The starting design is an antibody Fv modelled against a DUF2190 family protein. Its VH loops lie across a patch of strands and adjoining loop residues, while its VL loops meet two loop segments of the target.

Target sequence: MAKFVYETDRINYVATADVKAGDIVEAGALHGVAVTDIKKDEMGALKVTGVFKVDANKSDTYAVGDAVNFASGKAAKTGGKPLGIAVEPKTATQDTVTVMLKN

Starting design: VH: QVQLVQSGAEVKKPGSSVKVSCKASGYTFTDSAINWVRQAPGQGLEYLGIILIKYDYTNYNEKFKGRVTITADKSTSTAYMELSSLRSEDTAVYYCARGLLFDGSSESAFDVWGQGTMVTVSS VL: DVVMTQSPLSLPVTLGQPASISCRSSQSFLDKNDLAFFYWFQQRPGQSPRRLIYQVSNRDSGVPDRFSGSGSGTDFTLKISRVEAEDVGVYYCMQTLQLPYTFGQGTKLEIK

Computed backbone of the complex, before any changes:
Amino acid sequence: MAKFVYETDRINYVATADVKAGDIVEAGALHGVAVTDIKKDEMGALKVTGVFKVDANKSDTYAVGDAVNFASGKAAKTGGKPLGIAVEPKTATQDTVTVMLKN
Amino acid sequence: QVQLVQSGAEVKKPGSSVKVSCKASGYTFTDSAINWVRQAPGQGLEYLGIILIKYDYTNYNEKFKGRVTITADKSTSTAYMELSSLRSEDTAVYYCARGLLFDGSSESAFDVWGQGTMVTVSS
Amino acid sequence: DVVMTQSPLSLPVTLGQPASISCRSSQSFLDKNDLAFFYWFQQRPGQSPRRLIYQVSNRDSGVPDRFSGSGSGTDFTLKISRVEAEDVGVYYCMQTLQLPYTFGQGTKLEIK
């Protein structure tokens, strides 16, 4: 049984190291995108939904609907933790993949 | 067997809307994307857009932005394409075509097509 | 948008003879992994399109081995080694490198 409380697209996060706006942060079982710079031990907000361009290895390709993982600061096809799904094709010459976060 | 079955032919007046259905069977509907493509009489194929069923995420060809709406009903395994503000140039056969999600391969895209739905727009 | 240009647009062929259809892309498939974004479709008269070849050269299930695909970069080819009566129809190439997906103009194959 679950009871609705409210809708949100953000969570509060206390940084364990300095975080720059736009960084993808692993917060427990979630990935979030920092809304602002967050200094170590300070609270900031992470977006946990939405579509983002995420740094990716050039040689990796993604079709629309492909799963996207995250490892070592980049999208990864294998390894790492699930990040979301590709919502646009990514060819081998592009540096980013367009990912809808799925937490 | 995997199958996409579309709704029947429609005759519409300019300025009205049409909604074409595409019912999937023989596979798990939420594991798929549904693409929409049209073909004017004697002409080639033109891409309209896509829905990722599990995520209810859509992308539309900019040429049709504002006039095309793609939806799905998971309980009936049916995708829909609605085209508004119809013009005579919208007379075409409209097709749905699936792709499987999470396959990670090109083998999954456009592998099954519906039979097509003729939409005729005339005064 | 990526433009896919087919040649020829009309292809009359004697039964039992080979046929060749070219498709040129305005955007290069620069890496071997980009080849996953190229397809051929067959549309027989009065029917829906049918996927024929995926990833440039892989035949779909049930497609006769007289059909073959090849190519790289911007230039792709569909070959039919021996044309049969059932091959009559329109053939389309398609790219999925970029949304919107786009098709070639089509090549109408006829038996002369």

Numbering is sequential along each chain, and binder residues carry the prefix VH or VL. In CDR-H2, VH Leu52, Tyr55 and Tyr57 cover target Val64, Ile85, Val87, Met100 and Lys102, while VH Leu101 in CDR-H3 rests on target Gly65. CDR-L1 and CDR-L3 together meet target Ser59, Thr61, Tyr62 and the stretch from Glu88 to Thr93. All structures and effects described here are computed, and none is measured in the laboratory.

The first mutant combines VL Leu30→Thr and VL Phe37→Tyr in CDR-L1. The leucine lies against target Thr93, and the phenylalanine against target Thr61, Tyr62, Lys90 and Thr91. Predicted affinity for this mutant is sharply down. No reliable pose emerges, so the cause could be lost nonpolar contact, a poorly accommodated hydroxyl, or both. The starting sequence remains the working design.

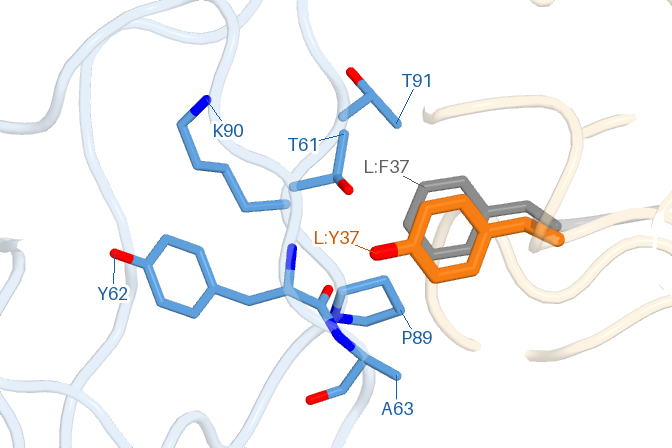
VL Phe37→Tyr is overlaid on the earlier pose, with the old side chain gray, the new one orange, and target Thr61, Tyr62, Ala63, Pro89, Lys90 and Thr91 blue. Only one of the repeated predictions is pictured each time, with dashes for its possible hydrogen bonds; only those that persist from model to model count as bonds in the text.

VH Phe102→Gly removes a CDR-H3 ring that only grazes target Gly65. When it is introduced, predicted binding improves, and the substitution is carried forward. The glycine lightly touches target Gly65, Asp66 and Ala67, although VL Leu99 loses its contact with target Glu88. Shedding bulk probably lets the loop approach this strand more easily.

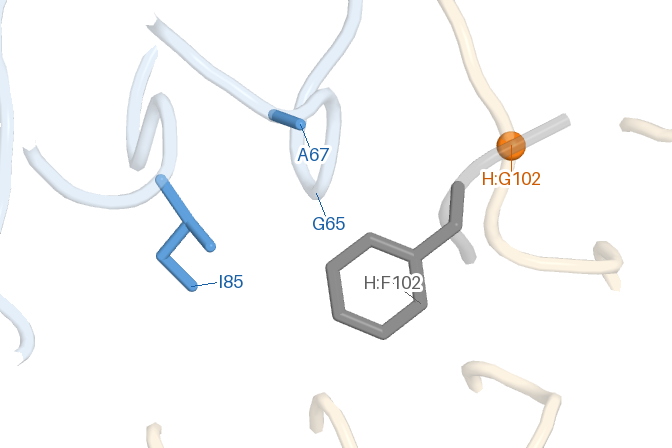
VH Phe102→Gly is shown with target Gly65, Ala67 and Ile85.

VL Tyr101→Met replaces a CDR-L3 ring in marginal contact with target Val64 and Pro89. If it is applied, binding is expected to go down, so the tyrosine stays. Methionine finds no lasting contact with the target. The ring may help shape the binding surface in a way a flexible chain cannot.

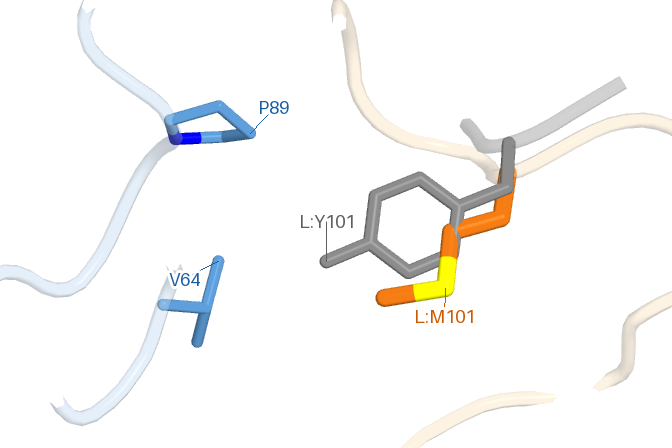
VL Tyr101→Met is shown with target Val64 and Pro89.

VH Leu52→Asp alters a CDR-H2 residue that sits against target Val64 and Gly65. The predicted effect on binding is strongly negative, and leucine is retained. The complex cannot be modelled with confidence. A likely reason is the cost of stripping water from a carboxylate on a nonpolar patch that offers no countercharge.

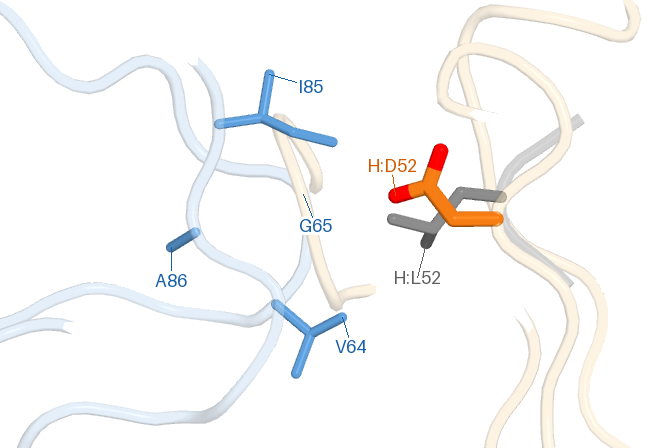
VH Leu52→Asp is overlaid on the earlier pose beside target Val64, Gly65, Ile85 and Ala86.

VH Gly102→Thr puts a small branched side chain where glycine skims target Gly65, Asp66 and Ala67. Computed affinity is about level, and the working design keeps glycine. Threonine just brushes target Asp66, which suggests that a modest side chain is tolerated at this stage but adds little.

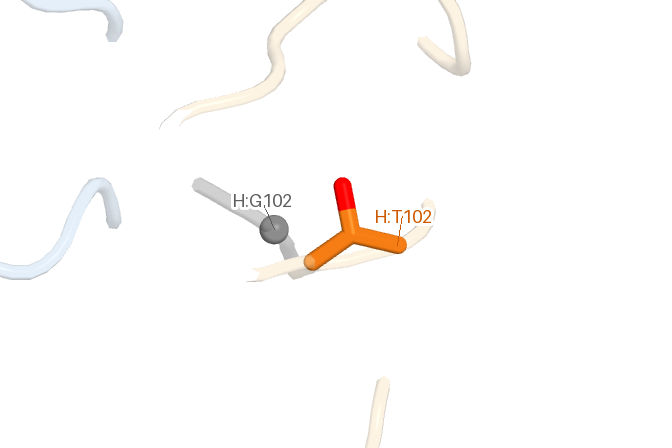
VH Gly102→Thr is shown with no target residue near enough to draw.

VH Lys54→Glu reverses the charge of a CDR-H2 residue that has no persistent target contact. When it enters the working design, modelled binding improves, and the glutamate is kept. It makes no stable contact either, but VL Asn33 now meets target Thr61 and VL Leu99 regains target Glu88. Direct contacts at the site do not explain the gain; a more favorable long-range interaction with target Lys102 is one possibility.

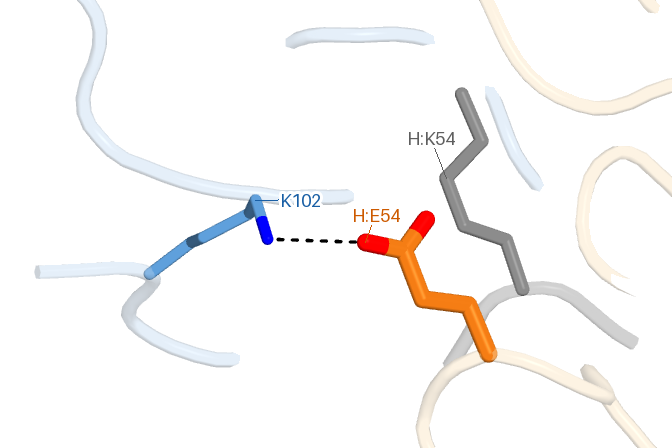
VH Lys54→Glu is shown with target Lys102.

VL Tyr101→Val shortens the side chain at the fringe of target Val64 and Pro89. If this substitution is made, binding is predicted to fall steeply, and tyrosine again stays. No dependable pose is found. Together with the methionine result, this suggests that the large ring supports the surrounding loops, a role that short, branched valine fills even less well.

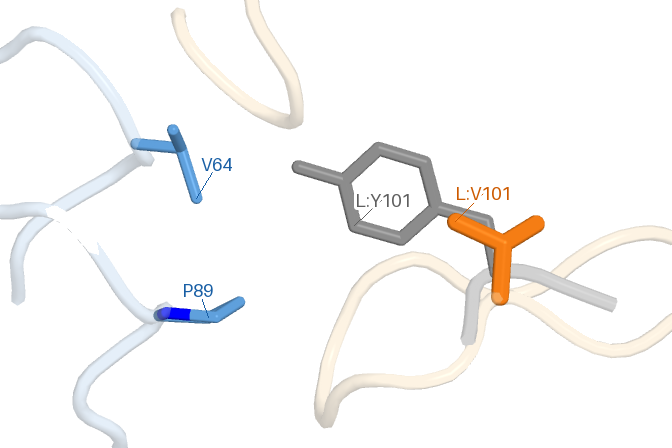
VL Tyr101→Val is shown with target Val64 and Pro89.

The next mutant pairs VH Tyr57→Phe with VH Asp103→Ser. The tyrosine rests on target Val87 and Met100, and the aspartate lightly touches target Asp66 and Ala67. Their joint effect on predicted binding is positive, and both are carried forward. Phenylalanine keeps the same nonpolar partners, and serine grazes target Asp66. Nearby, VH Leu101 gains contact with target Ile85, and VH Gly102 forms a backbone-to-backbone hydrogen bond with target Ala67. Removing a negative charge beside target Asp66 may let CDR-H3 settle onto the strand, while phenylalanine may better suit its hydrophobic patch, but neither substitution is tested alone.

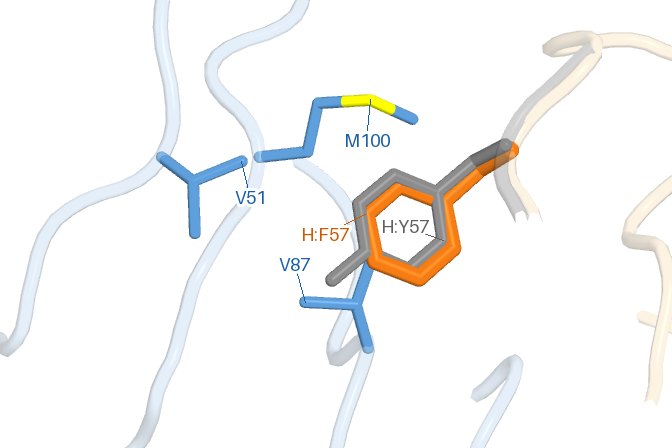
VH Tyr57→Phe is shown with target Val51, Val87 and Met100.

VH Gly102→Leu changes a residue whose backbone now hydrogen-bonds to those of target Gly65 and Ala67. Predicted affinity is down, so glycine remains. Leucine only skims target Asp66, VH Leu101 leaves target Ile85, and VH Ser105 loses hydrogen bonds to target Gly65 and Asp66. Like the original phenylalanine, leucine appears too bulky for a close approach to the strand.

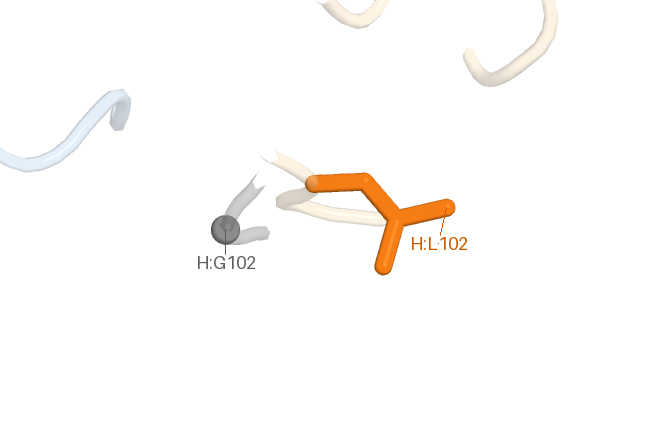
VH Gly102→Leu is shown with the earlier binder overlaid on the new pose and no target residue near enough to draw.

VH Gly104→Ile and VH Ser106→Arg together enlarge CDR-H3 residues that make glancing contact with target Asp66 and Ala63, respectively. When both are introduced, computed binding weakens, and neither is kept. Arginine lies against target Ala63 and forms a salt bridge with target Asp66, while isoleucine has no steady partner. However, VH Leu101 loses target Ile85, and the hydrogen bonds from VH Gly102 to target Ala67 and from VH Ser105 to target Gly65 disappear. The new ion pair apparently fails to repay the disturbed fit, for which either substitution could be responsible.

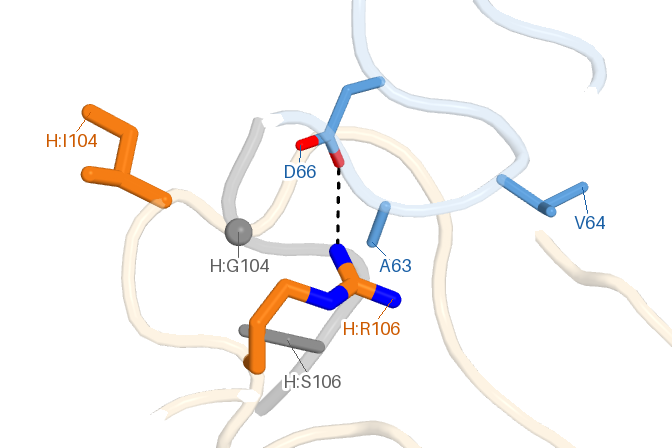
VH Gly104→Ile and VH Ser106→Arg are shown with target Ala63, Val64 and Asp66.

VH Ser106→Val changes only the serine that brushes target Ala63. If it is applied, binding is expected to drop, and serine is retained. Valine makes no lasting target contact, and the same interactions of VH Leu101, Gly102 and Ser105 are lost as in the preceding mutant. A small polar residue here probably helps the loop hold its bound shape.

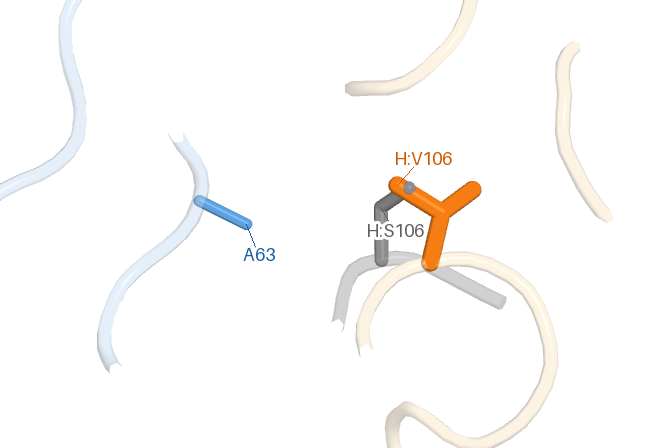
VH Ser106→Val is shown with target Ala63.

VL Phe37→Thr replaces the ring that now spans target Thr61, Tyr62, Ala63, Lys90 and Thr91. The effect on modelled binding is strongly negative, and the working design is unchanged. Threonine holds no steady contact. VL Asn33 gains a hydrogen bond to target Thr61, but VH Leu101 loses target Ile85 and VH Gly102 loses its backbone bonds to the strand. Leaving this space unfilled seems to loosen the VH side of the interface as well.

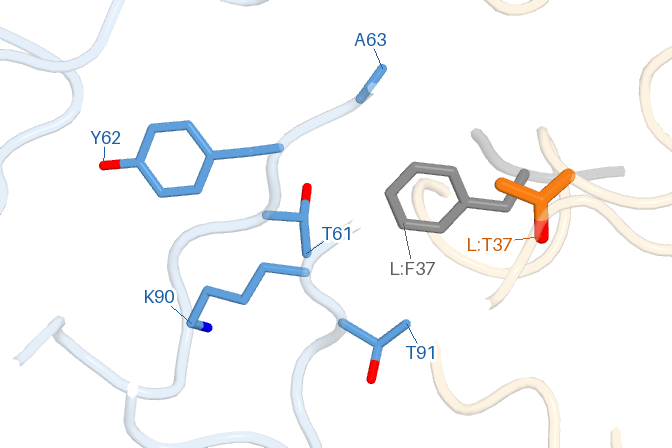
VL Phe37→Thr is shown with target Thr61, Tyr62, Ala63, Lys90 and Thr91.

VH Gly104→Ser adds a small polar group to a residue at the edge of target Asp66. Predicted affinity is essentially flat, and glycine stays. Serine makes the same faint contact, so the position appears to have room for it without offering it a useful partner.

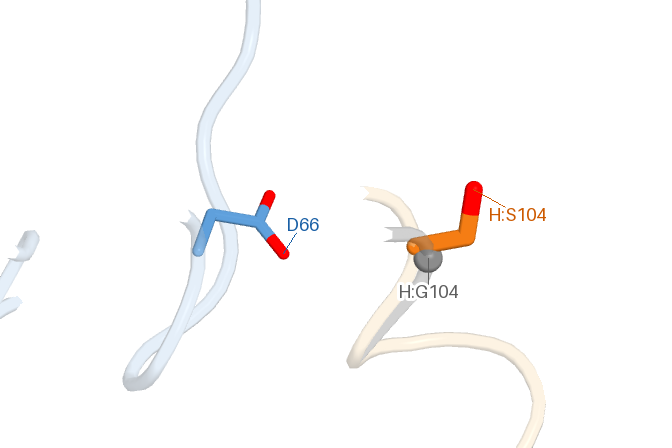
VH Gly104→Ser is shown with target Asp66.

VH Leu101→Phe is combined with VL Leu99→Gly. The VH leucine rests on target Ile85, and the VL leucine on target Glu88 and Pro89. When the pair is introduced, predicted binding is greatly weakened, and both leucines are retained. With no trustworthy pose, possible crowding by the ring cannot be separated from the loss of the VL side chain.

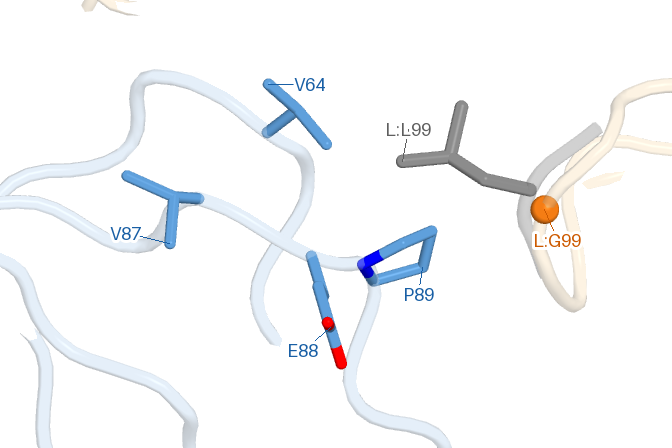
VL Leu99→Gly is shown with target Val64, Val87, Glu88 and Pro89.

VL Phe37→Leu puts an aliphatic side chain in place of the ring lying between target Thr61 to Ala63 and target Lys90 and Thr91. If it is applied, binding is predicted to stay about the same, and phenylalanine is kept. Leucine still contacts target Thr61 and Ala63. VH Ser105 gains packing against target Asp66, and VL Asp34 trades packing against target Ala92 for a hydrogen bond to target Thr61. Given the threonine result, nonpolar bulk seems to matter more here than aromaticity.

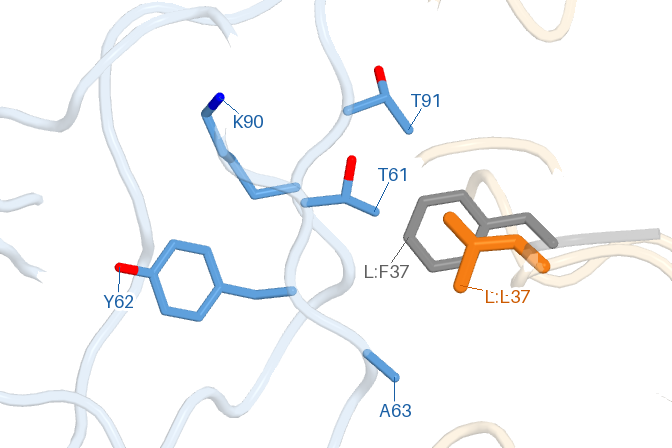
VL Phe37→Leu is shown with target Thr61, Tyr62, Ala63, Lys90 and Thr91.

The best design of the series carries VH Lys54→Glu, Tyr57→Phe, Phe102→Gly and Asp103→Ser, with VL unchanged. Its predicted binding ranks far above that of the start, and its interface is modelled with moderate confidence.

Final design: VH: QVQLVQSGAEVKKPGSSVKVSCKASGYTFTDSAINWVRQAPGQGLEYLGIILIEYDFTNYNEKFKGRVTITADKSTSTAYMELSSLRSEDTAVYYCARGLLGSGSSESAFDVWGQGTMVTVSS VL: DVVMTQSPLSLPVTLGQPASISCRSSQSFLDKNDLAFFYWFQQRPGQSPRRLIYQVSNRDSGVPDRFSGSGSGTDFTLKISRVEAEDVGVYYCMQTLQLPYTFGQGTKLEIK

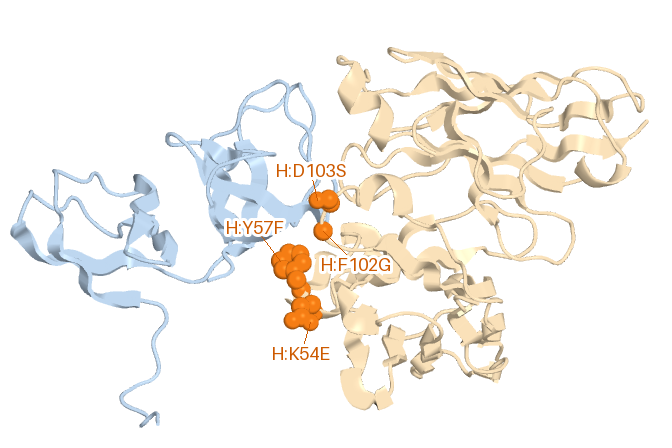
The final complex is shown with the target pale blue, the binder pale orange and the side chains that differ from the start as orange spheres.

Against this target, the predictions favor nonpolar cover for Val64, Ile85, Val87 and Met100, supplied by VH Leu52, Tyr55, Phe57 and Leu101, with glutamate preferred to lysine at nearby VH 54. They favor small, uncharged residues from VH 102 to 106, which appear to let VH Gly102 and Ser105 hydrogen-bond along target Gly65 to Ala67. At the target's loops, they favor phenylalanine or leucine at VL 37 and tyrosine at VL 101. VL Leu30 and Leu99 also contact these loops, although their separate contributions are untested. The changes to avoid, by the same predictions, are aspartate at VH 52, a small polar residue at VL 37, smaller aliphatic residues at VL 101, and bulk at VH 102 or 106, even where it offers a salt bridge.